Side-chain replacements in a nanobody against a bacterial acetyltransferase

The target was a bacterial acetyltransferase, with the sequence: MISSSRSGLSPIKLGNNVMVAQNVQIIGGNHAFNRTDLPMMFQGEGKQGPIVIENDVWLGASCIILTGVTIGEGAIIAAGSVVTKSVEPYSIVGGNPAKLIKKRENE

The starting binder was this nanobody, numbered sequentially along its chain: QVQLQESGGGLVQPGGSLRLSCAASGDIRKFVILGWYRQSPGKQRELVATIVGEDVTNHVYSVKGRFTISRENAKNAWYLQMNSLKPEDTGVYYCHALTERIRESWGQGTQVTVSS

Computed backbone of the complex, before any changes:
Amino acid sequence: MISSSRSGLSPIKLGNNVMVAQNVQIIGGNHAFNRTDLPMMFQGEGKQGPIVIENDVWLGASCIILTGVTIGEGAIIAAGSVVTKSVEPYSIVGGNPAKLIKKRENE
Amino acid sequence: QVQLQESGGGLVQPGGSLRLSCAASGDIRKFVILGWYRQSPGKQRELVATIVGEDVTNHVYSVKGRFTISRENAKNAWYLQMNSLKPEDTGVYYCHALTERIRESWGQGTQVTVSS
Repeated sequence: MISSSRSGLSPIKLGNNVMVAQNVQIIGGNHAFNRTDLPMMFQGEGKQGPIVIENDVWLGASCIILTGVTIGEGAIIAAGSVVTKSVEPYSIVGGNPAKLIKKRENE
Repeated sequence: QVQLQESGGGLVQPGGSLRLSCAASGDIRKFVILGWYRQSPGKQRELVATIVGEDVTNHVYSVKGRFTISRENAKNAWYLQMNSLKPEDTGVYYCHALTERIRESWGQGTQVTVSS
């Protein structure tokens, strides 16, 4: 869970309607984001940078997100992916490292 | 509404193999993510493997090298080949699919039991 219930060094900014599946982890630099055994909290200092997750993002189960990335509005992060770079809006990404699979179609 | 149905579960000895199938009632090409999850007794449902798009696969560490997810568009089905089964693989296995409009479909589950 990368929920904003955490207070720590690497801020997590969550937009509206962000869906977070089980066991999403944020790692990088001095971080302590882990499964549900703890709130998504940093324990120390020396953070890598903020995580920005914009509106309407879906974070699949067991995905891993490195600090310092922005996940654009409407993006889908496939379960099990490792996100190492910022994700453009309305992108579907997957894999390790996560790569663009396709753009979502217009509404 | 697309319905999903698992098959292929059963009882197997450690080291054995099983192949799970997920049959969909409609065209699976509309899904951007296909997956398999499992739920062991007393635990939360957990990811096992996914296919993203046509061919980008992911497997969780505990099954990597032993399990292989695959899809067959012509039969509107996807599969989980499970080799070198261990007792800790015991659980109910669910197939899962997601559309790009974030609409989930789940199967009813099939029991896999790995026991001496």

All structures and binding outcomes here are predictions from modeled complexes, not measurements.

The first variant changed glutamate 100 to tryptophan in the binder's CDR3. Glu100 had formed a salt bridge with target Lys102 and a backbone hydrogen bond to Arg104, while lying against Arg104 and the like-charged Glu105. With tryptophan in place, the binder was predicted to fall far short of its parent, the starting design, which was kept. No reliable complex emerged. A neutral indole cannot pair with lysine's charge, and its bulk may also have disturbed the backbone contact.

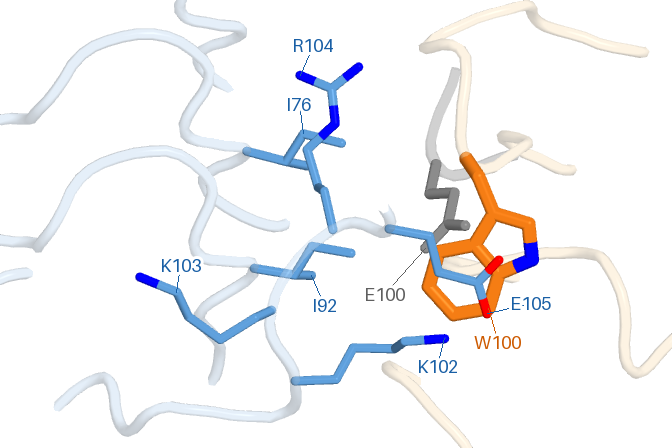
Glutamate 100 to tryptophan, overlaid on the parent's pose near target Lys102, Arg104 and Glu105, with the old side chain gray, the new one orange and target residues blue. The close-ups each come from a single predicted structure, whose polar contacts are dashed; a bond that most other predictions lack is treated as absent in the text.

In CDR2, the next replacement was asparagine 58 to glycine. Asn58 had only grazed target Ala79, Gly80, Ser81 and Gly95. The variant showed reduced binding in the model and was set aside. Its position on the target was uncertain. Removing the side chain may have cost a small but useful contact or made the backbone too flexible.

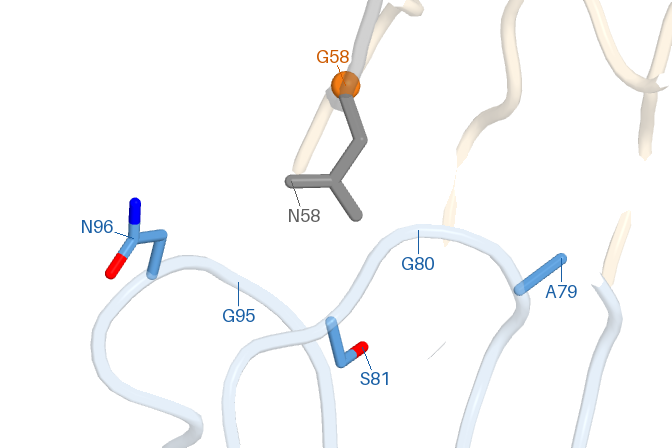
Asparagine 58 to glycine, overlaid on the parent's pose near target Ala79, Gly80 and Ser81.

Isoleucine 102 to phenylalanine altered a CDR3 residue that rested on target Trp58 and Ile76. With this replacement, the predicted association deteriorated, and the parent stayed. The variant could not be placed with confidence. Although an aromatic ring can stack on tryptophan, this rigid side chain may have been the wrong shape for the site.

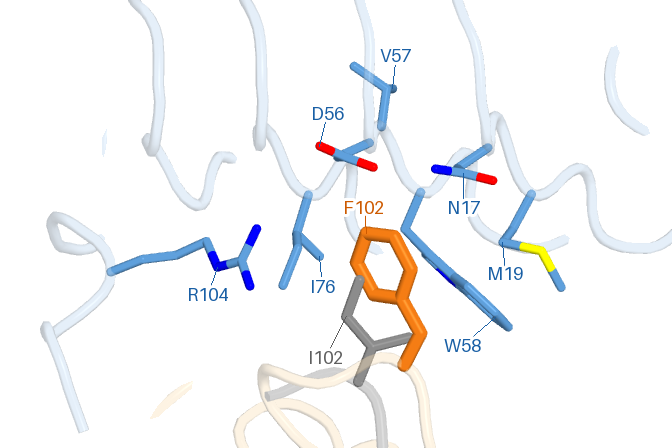
Isoleucine 102 to phenylalanine, beside target Met19, Trp58 and Ile76.

Valine 52 to alanine shortened a CDR2 side chain that touched target Ala78 and Ile101. Set against the parent, the variant was a stronger binder by prediction, and it became the new parent. Ala52 kept the contact with Ile101 and gave up the one with Ala78. Lost contact does not itself explain a gain, but the branched valine may have crowded a spot where a methyl group sufficed.

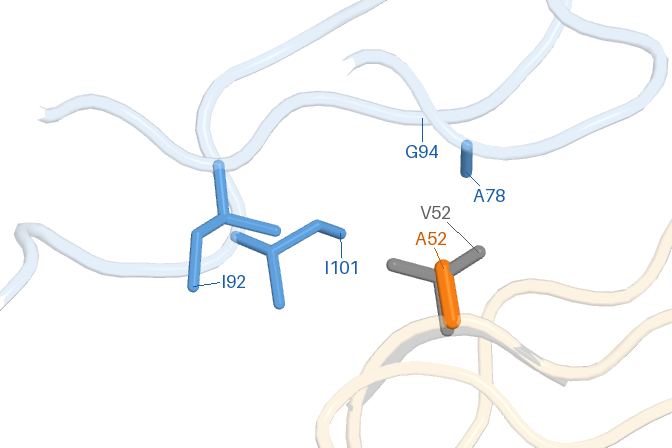
Valine 52 to alanine, beside target Ala78 and Ile101.

Also in CDR2, valine 56 to aspartate replaced another residue lying against target Ile101. The modeled binder bearing aspartate engaged the target far less tightly than the parent did, and it was dropped. It had no dependable pose. A carboxylate pressed against isoleucine would shed water without gaining a polar partner, a likely penalty here.

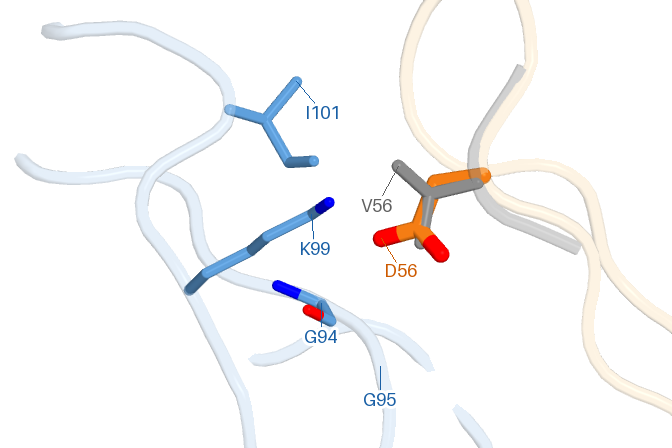
Valine 56 to aspartate, overlaid on the parent's pose near target Lys99 and Ile101.

Isoleucine 102 to leucine moved the branch point of the CDR3 side chain touching target Trp58 and Ile76. The computed result was weaker binding, so isoleucine remained. Leu102 preserved both contacts and also reached target Met19. The contacts did not account for the decline, a reminder that touching more hydrophobic residues need not mean a better fit.

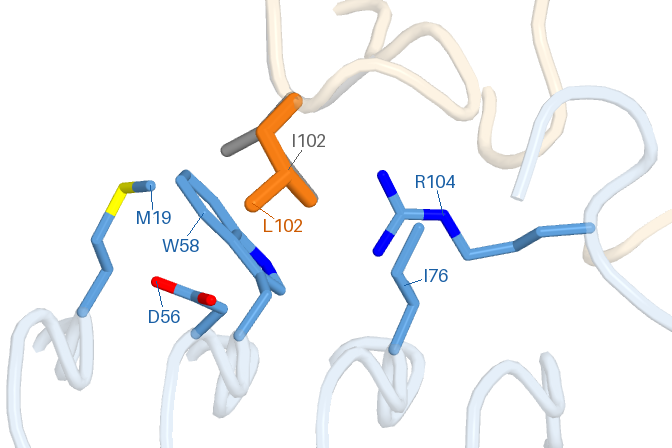
Isoleucine 102 to leucine, beside target Met19, Trp58 and Ile76.

The next variant changed threonine 50 to leucine in CDR2. Thr50 had sat against target Ala79 and hydrogen-bonded to its backbone. With leucine in place, the modeled binder appeared to underperform the parent by a wide margin and was discarded. No convincing arrangement of the two proteins was found. Leucine lacks a hydroxyl and takes more room, so it probably sacrificed both the hydrogen bond and the close fit.

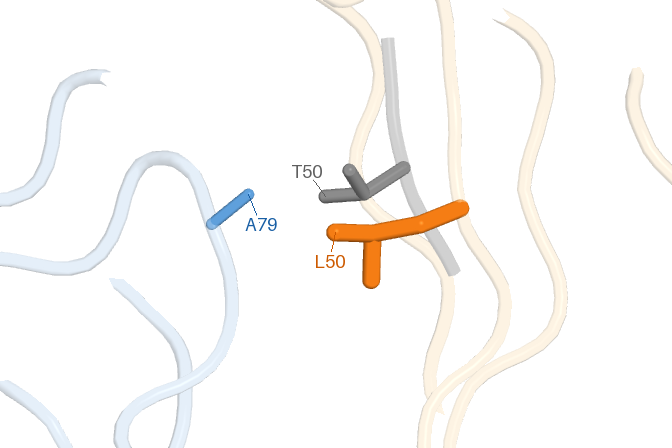
Threonine 50 to leucine, beside target Ala79.

Leucine 98 to tyrosine enlarged a CDR3 residue that leaned on target Trp58. This variant showed greatly reduced predicted binding, and the parent was retained. The complex was too uncertain to assign contacts. The long phenolic side chain may not have fitted where a compact aliphatic one had met the indole.

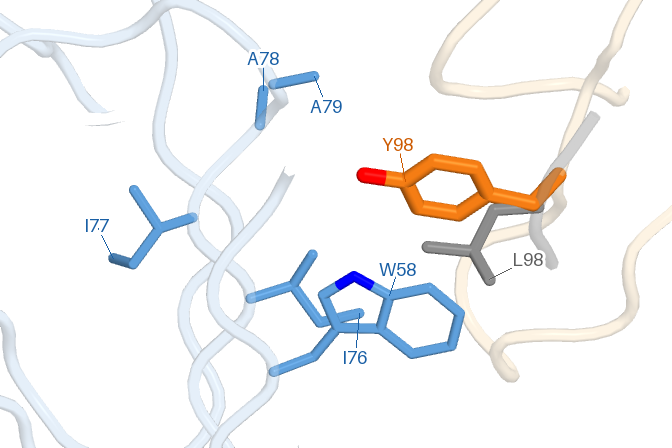
Leucine 98 to tyrosine, beside target Trp58, Ile76 and Ala78.

Isoleucine 102 to arginine brought a long, charged side chain to the CDR3 site facing target Trp58 and Ile76. With arginine, the predicted association improved, and this variant became the parent. Arg102 kept both contacts, reached target Met19 and Arg104, and hydrogen-bonded to the backbone of target Asp56. Its flexible stem probably supplied the nonpolar packing while its tip added a polar attachment that neither phenylalanine nor leucine could offer.

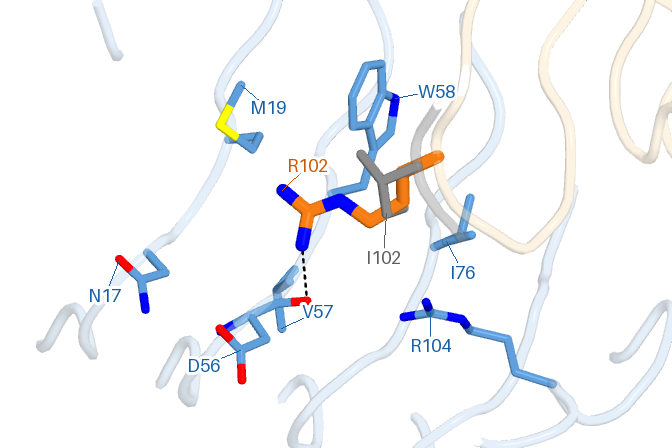
Isoleucine 102 to arginine, beside target Asp56, Trp58 and Ile76.

Threonine 99 to tryptophan changed a CDR3 residue that only brushed target Ile76. Compared with the parent, the variant was predicted to be a much weaker binder and was not kept. Its binding geometry was unresolved. So marginal a contact explained little, though the large ring might have distorted a loop that held several contact residues.

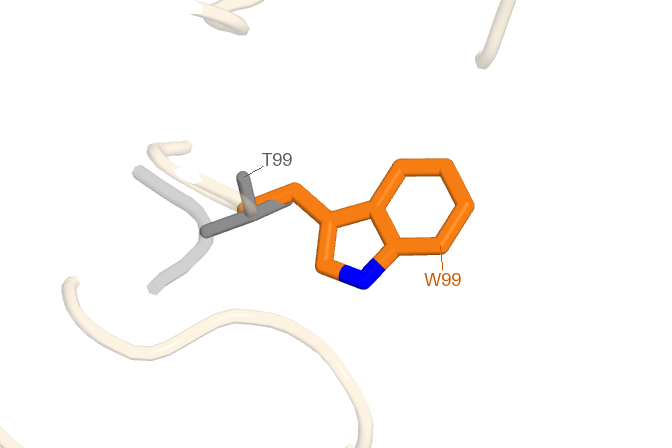
Threonine 99 to tryptophan, with no target residue close enough to be drawn.

Farther along CDR3, glutamate 104 to leucine removed the charge from a residue lying against target Trp58. The binder bearing leucine was computed to engage the target much less tightly, leaving the parent unchanged. The model gave no trustworthy placement. Leucine might seem a natural partner for tryptophan, and the known contact did not explain the loss. Glutamate may have helped to shape the loop or suited a partly exposed position.

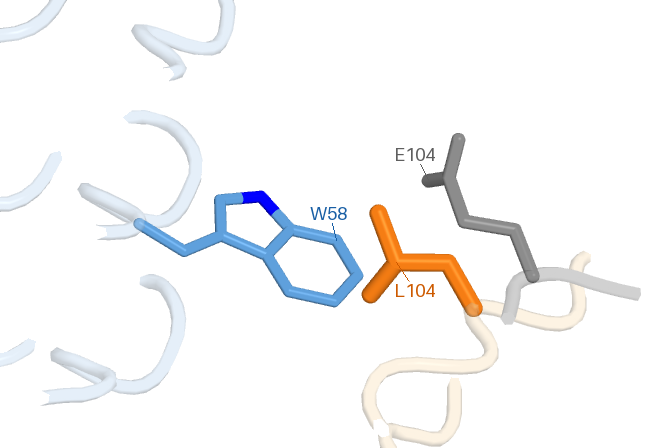
Glutamate 104 to leucine, beside target Trp58.

Glycine 53 to alanine added a methyl group to a CDR2 residue at the very edge of contact with target Ile101. Far weaker binding was computed, and glycine was kept. The variant lacked a well-defined pose. Glycine can adopt backbone angles that strain other residues, so the loop may have needed that freedom, or simply had no room for a side chain.

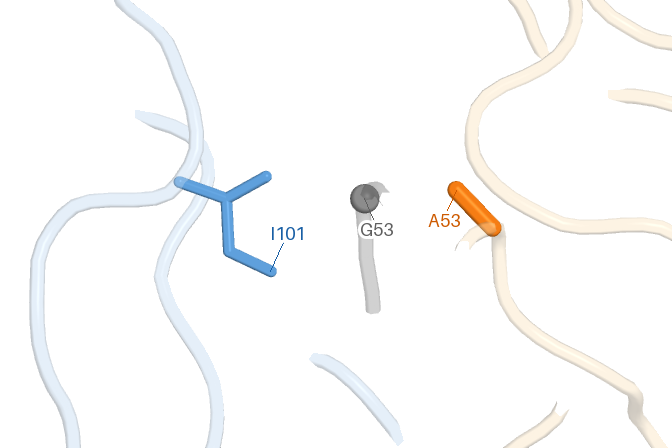
Glycine 53 to alanine, beside target Ile101.

In CDR1, isoleucine 33 to phenylalanine replaced a residue resting on target Ala78. With phenylalanine in place, the binder was predicted to trail the parent badly and was not carried forward. Phe33 still touched Ala78 and additionally met target Ile76, Ile77 and Ile92. The wider contact did not explain the result, although accommodating the ring may have compromised the fit of neighboring binder residues.

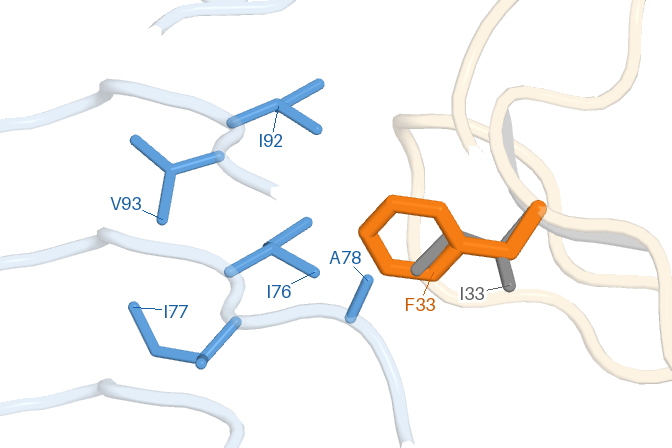
Isoleucine 33 to phenylalanine, beside target Ile76, Ile77, Ala78 and Ile92.

Glutamate 100 to lysine reversed a charge in CDR3. In the parent, Glu100 still paired with target Lys102, made a backbone hydrogen bond to Arg104 and lay near Glu105. The variant showed sharply reduced binding in the prediction and was rejected. No credible complex was obtained. Any attraction to target Glu105 was probably outweighed by losing the salt bridge and placing a positive charge near target Lys102 and Arg104. As with tryptophan, the result pointed to a need for the acid.

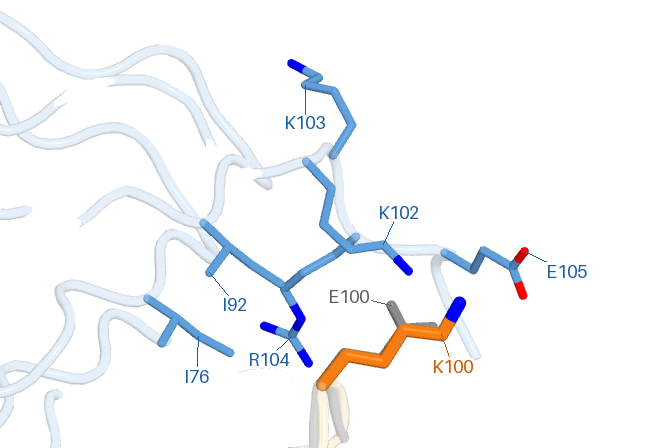
Glutamate 100 to lysine, overlaid on the parent's pose near target Lys102, Arg104 and Glu105.

Alanine 52 to proline altered the CDR2 residue that now touched only target Ile101. With proline, the modeled association deteriorated severely, and alanine stayed. The binder could not be positioned reliably. Proline restricts the backbone and removes its amide hydrogen, so it may have bent the loop or restored the crowding suspected with valine.

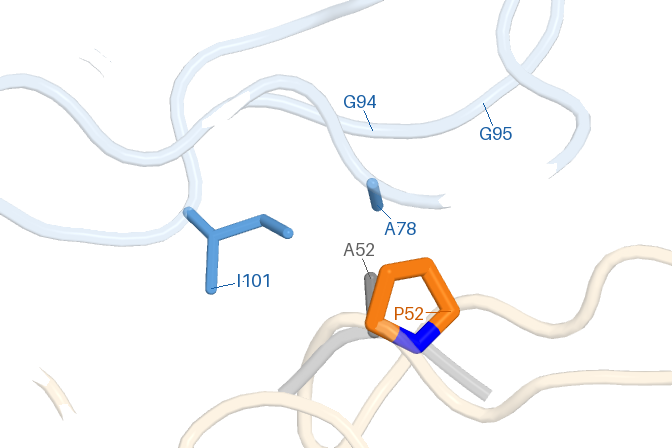
Alanine 52 to proline, beside target Ala78 and Ile101.

Threonine 50 to asparagine put an amide in place of the CDR2 hydroxyl at the residue that contacted target Ala79 and bonded to its backbone. Set against the parent, this variant was a far weaker binder by computation and was set aside. Its pose was indeterminate. Asparagine can form hydrogen bonds, but its polar atoms lie farther out, so the site apparently required threonine's geometry as well as its polarity.

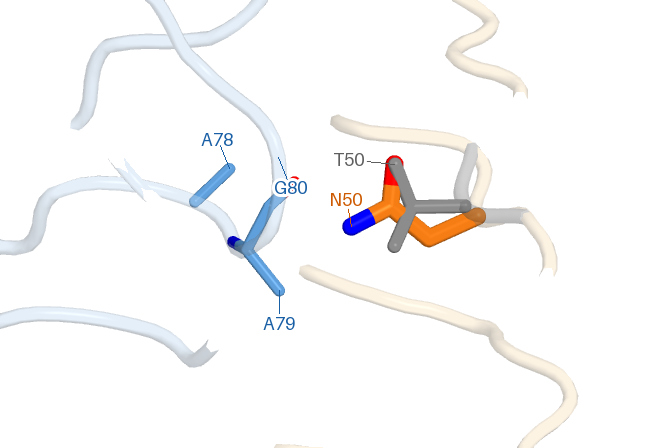
Threonine 50 to asparagine, overlaid on the parent's pose near target Ala78, Ala79 and Gly80.

Threonine 50 to phenylalanine placed an aromatic ring at the same CDR2 contact with target Ala79. The binder bearing it was predicted to hold the target far less tightly than the parent, which was again retained. No firm docking arrangement emerged. Together with leucine and asparagine, this suggested a narrow space suited to a short hydrogen-bonding side chain.

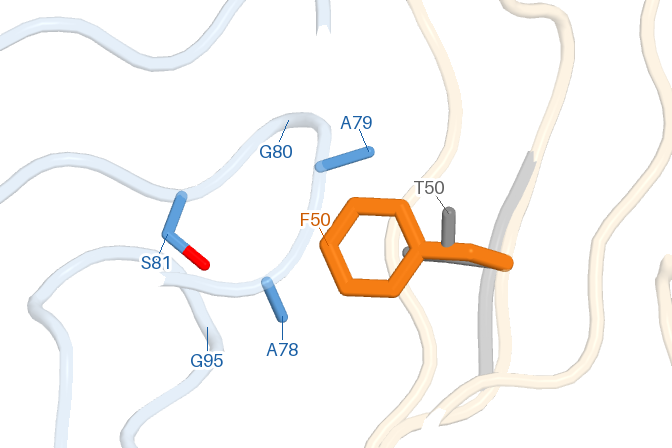
Threonine 50 to phenylalanine, beside target Ala78, Ala79 and Gly80.

Asparagine 58 to serine shortened a CDR2 residue that, in the current parent, lay against target Gly80 and hydrogen-bonded to its backbone. Tighter binding was computed, and the variant became the parent. Ser58 still touched Gly80 but lost the hydrogen bond, while binder Val56 gained a contact with target Lys99. The smaller side chain may have let CDR2 settle more favorably, without the complete loss of side chain that came with glycine.

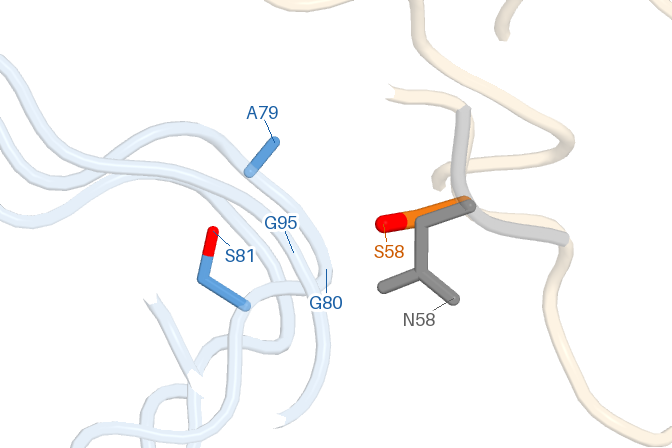
Asparagine 58 to serine, beside target Ala79, Gly80 and Ser81.

Glycine 53 to valine introduced a branched side chain where CDR2 skimmed target Ile101. With valine in place, the binder was predicted to perform far below the parent and was dropped. Its placement remained unsettled. The result matched that for alanine and supported the inference that this position needed glycine's small size or backbone freedom.

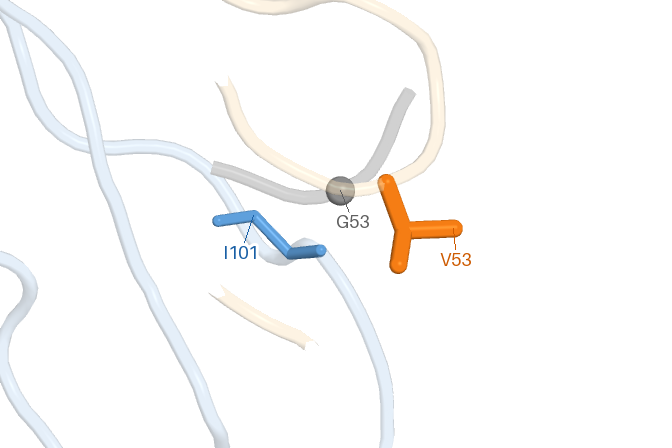
Glycine 53 to valine, beside target Ile101.

The best design overall carried valine 52 to alanine, asparagine 58 to serine and isoleucine 102 to arginine. Its predicted binding was far better than that of the starting nanobody, although the modeled interface was only moderately certain. Its sequence was: QVQLQESGGGLVQPGGSLRLSCAASGDIRKFVILGWYRQSPGKQRELVATIAGEDVTSHVYSVKGRFTISRENAKNAWYLQMNSLKPEDTGVYYCHALTERRRESWGQGTQVTVSS

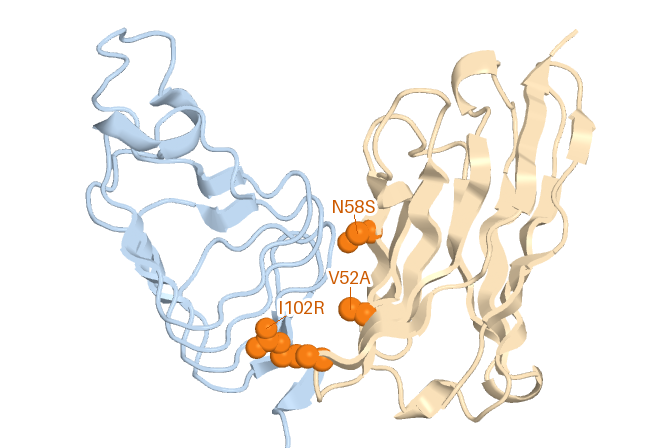
The whole final complex, with the target pale blue, the binder pale orange and the side chains that differ from the start as orange spheres.

The predictions favored a binder whose CDR3 combined nonpolar packing with specific polar contacts. Binder Leu98, Arg102 and Glu104 gathered around target Trp58. Position 102 did best with a long side chain that could pack and donate hydrogen bonds, and in the final model its arginine touched target Ile76 and bonded to the backbones of target Asn17 and Asp56. Binder position 100 favored an acid facing target Lys102.

Along target Ala78, Ala79, Gly80 and Ile101, the predictions favored compact residues. The binder did best with isoleucine at 33, threonine's hydroxyl at 50, alanine at 52, glycine at 53, a nonpolar valine at 56 and serine at 58. Binder Val32 on target Ile92, Tyr37 on target Ala61, and Leu47 on target Ser62 and Ala79 completed the interface but were never varied.

The models disfavored new aromatic rings at every binder position where they were tried: 33, 50, 98, 99, 100 and 102. They also argued against an acid at 56, a positive charge at 100, leucine at 102 or 104, proline at 52, a side chain at 53 and the absence of one at 58. On this target, predicted binding seemed to depend more on close fit and well-placed polar groups than on added hydrophobic bulk.